Engineer: The target is tail assembly protein Gp24, possibly just one domain of it: MTNVFTIDAFREEVKKKYEPVTIGISEDVTVELKPLLKLGQKAREAVVEAVKEVEDIPDIDEDDEEAEELVDEYSLRICEIVAKVFRLIATKPKKLIAALDEEEDPRIRAELYATVLRTWMVETQLGEAAPSPS

The starting antibody Fv, numbered sequentially along each chain, is: VH: EVQLLQSGAELVRPGALVKLSCKASGFTFDIRSIHWVKQRPEQGLEWFGWIIPLNDITIYDPKFQGKASITADTSSNTAYLQLSSLTSEDTAVYYCAGIIHGDVPGWYWGQGTSVTVSS VL: DVLMTQTPLSLPVSLGDQASISCRSSQSSLISFFELDFEWYLQKPGQSPKLLIYKNDQPASGVPDRFSGSGSGTDFTLKISRVEAEDLGVYYCFQRRLLSHTFGGGTKLEIK

Structure prediction before any mutation:
């Protein structure tokens, strides 16, 4: 950890806040996610509310007879909530959602949705998630 | 060098209002999240909210909604915490803290401001 | 919402002892997809907290190698292999979530 920063490092960080986050959905096809600074206030509030909804997803009792079905159900609920965010921030949300929905396993699909959302949140610095190297 | 410099101790009466400040220097204040943490005597640390100064996005722990108001002034690089309707339960040290750069792990912390609510 | 259960609350030791502190999160396992992070902080009397461990097991700059973090999911442990006088204070685990964050209740490391 260093305590000394350059003006160029600060300039690069600031400029990145105004750039879209680009998601590759196939070899030559990308979708852009609008940076936080380019969302209107109403859209920003809707994004925050959706992310709070994800944080509030209830835990599942492993001993519940229906635990496996509940995991699938809540996984799809996560996808629905995160899709609301993508409709607010993506330039082509239908393409992004369709690409993610190619995954038929609800748990893996939810993980894909979460990965895209986390990437966007890290790059826009919404919340405290630090950039993930992997 | 990086600093989060907090305002001085406050001795206030119940029912009053107090506004604490947290002045930032040495990093890009506007685009960072600035968090507030409460520590009552003999109790632990309790996070209760944050702000991104550039666009005034604020998040509160529900327990502090209505009690705390977090604001920022980008022209002075200062975050503020306003506490209203003070009671003895608000007697605490209040810290501001946050990420100073994406490559620097963990929060950098201010020195804390002591608030004492005394009848 | 989320409870961070930290044990023990008080940990009396002799200098040179090994110390172990545990932290458990009540966070739903379903949102672990978001790679939520655990951190450990040490607060000495009259001081602000200081980062010891980030991303579950990564030591912060300048932290002695006698400190180690481990764990995954919702269960995490901080170990100190040989306690020194400078290690005394209150240790807090901390979980960073998407928007909201939670500290554990703290563990006071003190001399017997």

Analyst: All structures and outcomes here come from a prediction model, with no binding measured.

Engineer: What happens with VH N55M and I57D plus VL S29D and F33D?

Analyst: Predicted binding is far weaker, and the model cannot place the antibody reliably. In the template, VH Asn55 and Ile57 lie against the target's Arg44, Ile57 also meets its Leu36, and VL Phe33 covers its Ala110, Glu111 and Ala114. VL Ser29 grazes target Asp59. Aspartates near these nonpolar or acidic spots are plausibly costly, but no single edit can be blamed.

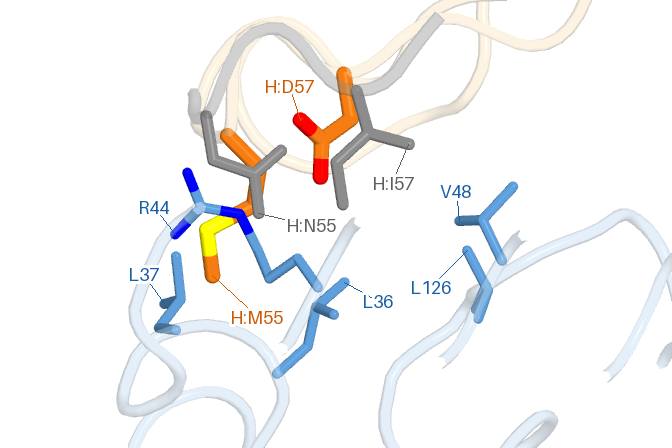
VH N55M and I57D overlaid on the earlier pose near target Leu36 and Arg44, with old side chains gray, new ones orange and target residues blue. Each close-up shows one of several predicted models, with close polar atoms joined by dashes; only those that persist from model to model count as bonds in the text.

Engineer: How about VH I31L and I100L with VL L98V?

Analyst: This mutant is less likely to bind, by the model. VH position 31 lets go of target Val14 and Lys17, VH position 100 leaves target Phe5, and the pose shifts. VL Leu98 touches the target's Val51, Val54, Glu55 and Met121, whereas the shorter valine keeps only Met121. Even conservative swaps can change reach and shape.

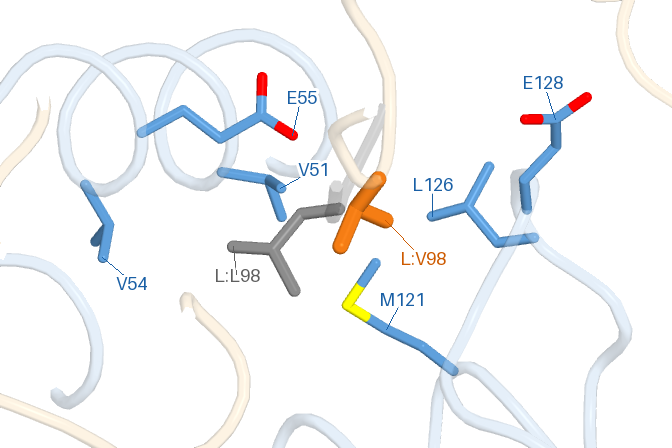
VL L98V beside target Val51, Val54, Glu55 and Met121.

Engineer: And VH W50L and I57G with VL F34W and S61W?

Analyst: Predicted binding weakens sharply as the pose moves. The smaller VH residues lose Trp50's contact with target Leu126 and Gly127, and Ile57's with target Leu36 and Arg44. VL Trp34 retains the nonpolar neighbours of Phe34 and adds target Val51, but VL Trp61 abandons target Met1. The lost hydrophobic surface may be responsible.

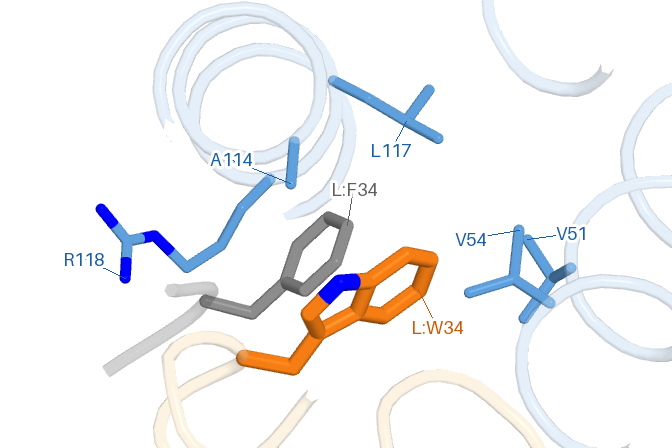
VL F34W among target Val51, Val54, Ala114 and Leu117.

Engineer: What do VH R32L, VL S28E and VL R96G do?

Analyst: They make predicted binding weaker. Two salt bridges disappear, from VH Arg32 to target Glu13 and from VL Arg96 to target Glu128. In the shifted pose, VL Glu28 also sits near target Glu62. Removing positive charge and adding negative charge probably suits these acidic patches poorly.

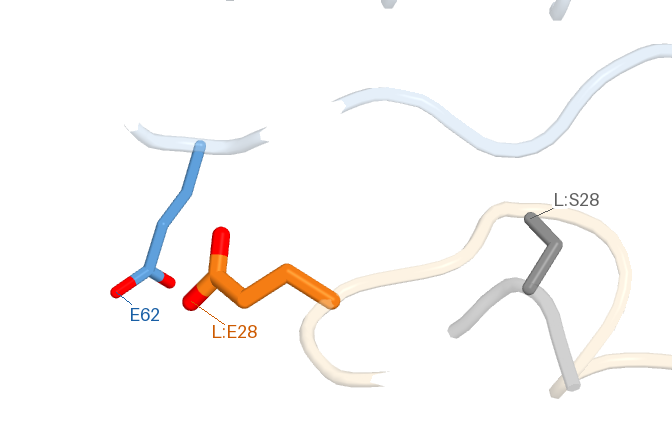
VL S28E near target Glu62, with the old binder overlaid on the new pose.

Engineer: What about VH S33T with VL Q27H and L30F?

Analyst: Predicted binding is about unchanged. VL Phe30 keeps leucine's contacts with target Ile60, Val71 and Tyr74 and extends to Ser75 and Ile78. VH Thr33, however, loses serine's hydrogen bond to target Glu128, while VL position 27 remains peripheral. Gains and losses may cancel, so the template stays.

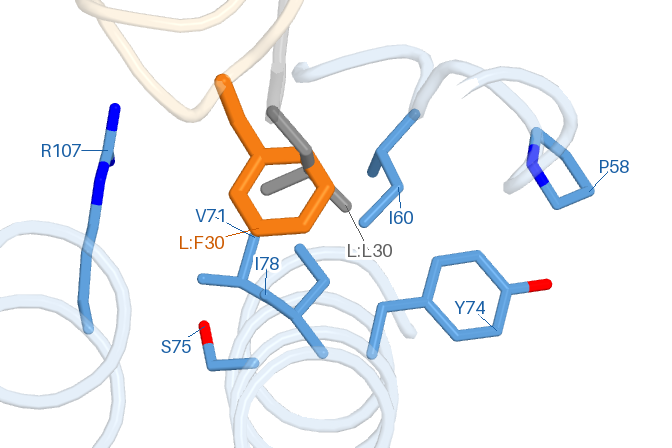
VL L30F beside target Ile60, Val71, Tyr74 and Ile78.

Engineer: And VH I31D alone?

Analyst: The model finds it about as likely to bind. Isoleucine rests against target Val14 and Lys17, while aspartate only brushes target Gln125. That hydrophobic contact seems dispensable, perhaps offset by new VL hydrogen bonds to the target backbone. The edit is not kept.

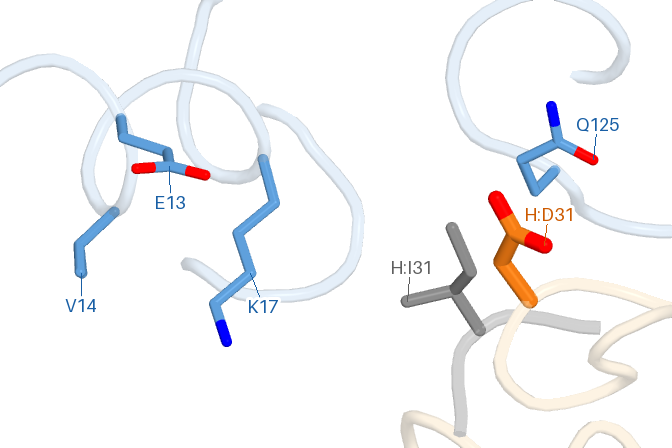
VH I31D with target Val14, Lys17 and Gln125.

Engineer: How does VH W50Y fare with VL L30K and L99V?

Analyst: It is much less likely to bind, by the model. VH Tyr50 only skims the target's Leu126 and Gly127, which tryptophan covers. VL Lys30 leaves the hydrophobic patch of target Ile60, Val71 and Tyr74. VL Val99 keeps target Val51 and Lys52 but misses Val48 and Leu126. Three nonpolar contacts erode together, so their shares are unclear.

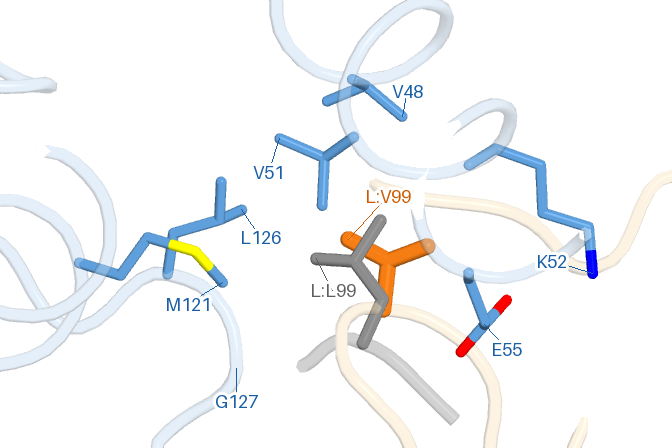
VL L99V near target Val48, Val51, Lys52 and Leu126.

Engineer: What about VL L99K by itself?

Analyst: Predicted binding is far weaker, with no dependable pose. VL Leu99 nestles among target Val48, Val51, Lys52 and Leu126, its backbone bonded to Glu55. Lysine would probably bury a charge in largely nonpolar surroundings, next to another lysine.

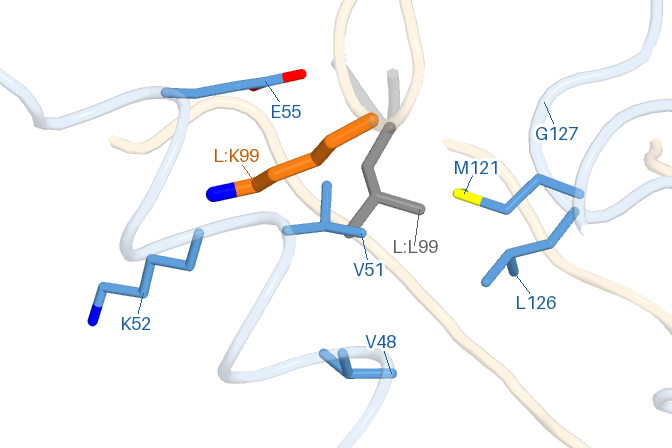
VL L99K with target Val48, Val51, Lys52 and Leu126.

Engineer: And VH I57Y?

Analyst: Binding comes out weaker in the prediction. Tyrosine keeps isoleucine's contacts with target Leu36 and Arg44 and adds Leu37, so the local contacts don't explain it. Farther away, VH Gly102 loses its backbone bond to target Glu13 and VH Val104 leaves target Phe5, hinting that the ring unsettles the fit.

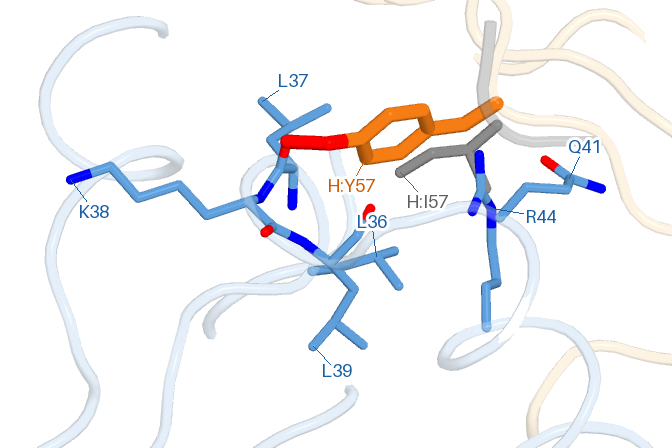
VH I57Y near target Leu36, Leu37 and Arg44, with the old binder overlaid on the new pose.

Engineer: What does VL E35T do?

Analyst: Predicted binding is stronger, and this mutant becomes the template. Glutamate forms a salt bridge and a backbone hydrogen bond with target Arg118, which threonine hardly contacts. Instead, the VL Phe33 backbone bonds to that arginine and VL Leu36 settles against it. The loop may fit better this way, and an exposed salt bridge often contributes little because its partners must shed water.

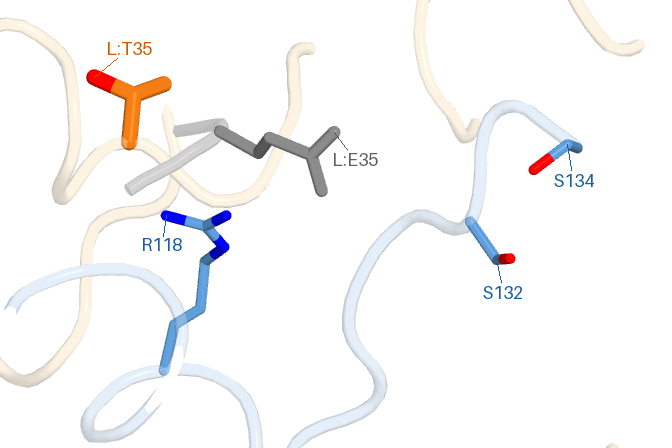
VL E35T beside target Arg118.

Engineer: On that template, what about VH N55A and H101L with VL F33L?

Analyst: The model rates this mutant more likely to bind, so all three carry forward. The pose shifts, and where VH Asn55 leans on target Arg44, alanine bonds to it through the backbone and touches target Leu36. VH Leu101 gives up most of histidine's contact with target Phe5, Phe10 and Glu13. VL Leu33 preserves phenylalanine's contacts with target Ala110, Glu111, Ala114 and Arg118. The benefit can't be assigned to one edit.

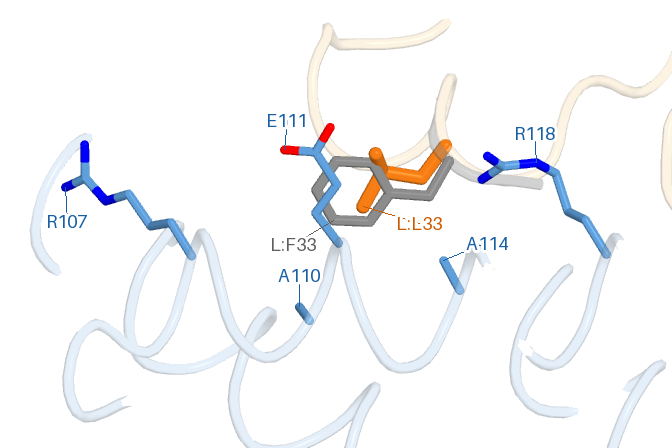
VL F33L against target Ala110, Glu111, Ala114 and Arg118.

Engineer: And VH F27L and R32G with VL I31P and F34Y?

Analyst: Predicted binding is weaker. VH position 27 loses target Phe10, VL position 31 loses target Ile57, and VL Tyr34 keeps target Val54 but not Ile78 or Ala114. VH Arg32 has little contact to lose in this template. As the pose moves, VH Ser33 and His35 stop hydrogen bonding to target Glu128. Proline's rigidity or tyrosine's hydroxyl could disturb the VL loop's fit.

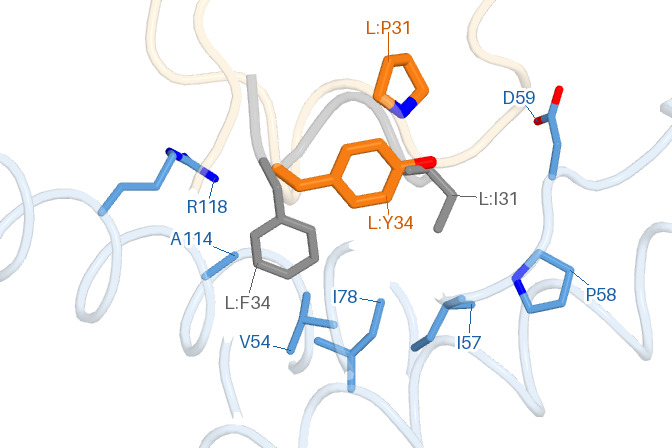
VL F34Y and I31P near target Val54, Ile57, Ile78 and Ala114.

Engineer: What about VH L54E and G102S with VL S29K and I31Q?

Analyst: Together they strengthen predicted binding and give a new template. VH Glu54 keeps leucine's contacts with target Lys17 and Leu37 and adds a salt bridge to Lys17. VH Ser102 hydrogen bonds to target Glu13 and Lys16, where glycine has no stable contact. VL Gln31 trades nonpolar contact with target Ile57 for a bond to its backbone, while VL position 29 stays unengaged. VH Arg32 also regains its salt bridge to target Glu13.

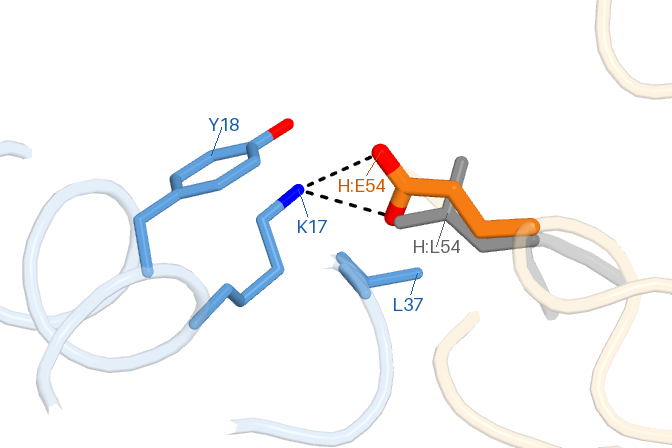
VH L54E beside target Lys17 and Leu37.

Engineer: And reverting one of those, with VH E54L?

Analyst: Predicted binding holds about level, and the template keeps glutamate. Leucine still touches target Leu37 but loses Lys17. That salt bridge therefore seems unnecessary, and the preceding gain more likely comes from one or more of the other three edits.

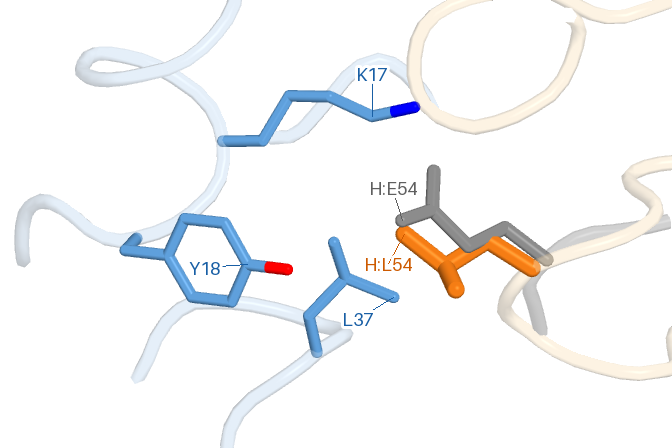
VH E54L beside target Lys17 and Leu37.

Engineer: Which design is best overall?

Analyst: The one carrying VH L54E, N55A, H101L and G102S with VL S29K, I31Q, F33L and E35T. Its predicted binding is far stronger than the start's, and its interface is modelled confidently: VH: EVQLLQSGAELVRPGALVKLSCKASGFTFDIRSIHWVKQRPEQGLEWFGWIIPEADITIYDPKFQGKASITADTSSNTAYLQLSSLTSEDTAVYYCAGIILSDVPGWYWGQGTSVTVSS VL: DVLMTQTPLSLPVSLGDQASISCRSSQSKLQSLFTLDFEWYLQKPGQSPKLLIYKNDQPASGVPDRFSGSGSGTDFTLKISRVEAEDLGVYYCFQRRLLSHTFGGGTKLEIK

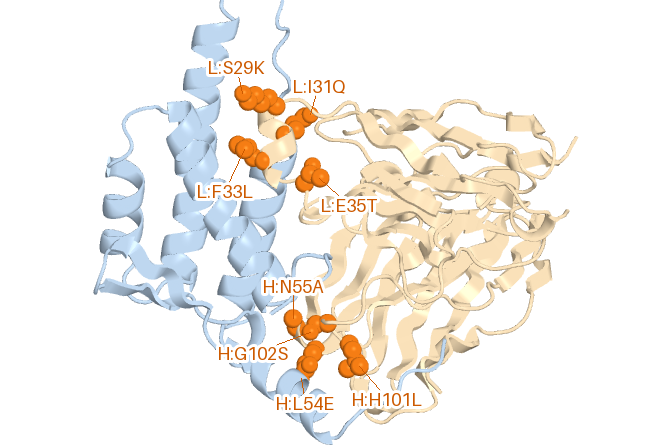
The final complex, with the target pale blue, the binder pale orange and side chains that differ from the start as orange spheres.

Engineer: So what does this target want from a binder?

Analyst: The predictions favor well-fitted nonpolar side chains at the core. The clearest case is VL Leu99, against target Val51, Lys52 and Leu126. Single-edit evidence also favors isoleucine over tyrosine at VH 57, near target Leu36, and threonine over glutamate at VL 35, near target Arg118.

Combined edits suggest keeping VL Leu98 on target Met121, VL Phe34 on target Val54, VH Trp50 on target Leu126, and leucine or phenylalanine at VL 30 and 33. Around these, the favored design meets target acids with positive charges and hydrogen bond donors: VL Arg96, VH Ser33 and VH His35 at Glu128, VH Arg32 and Ser102 at Glu13, and the backbone of VL 98 to 100 at Glu55.

VH 31 and 54 tolerate either an acid or an aliphatic residue. The predictions discourage charging the hydrophobic contacts, shrinking the side chains that fill them, or placing acids beside the target's acidic loop around Asp59 and Glu62.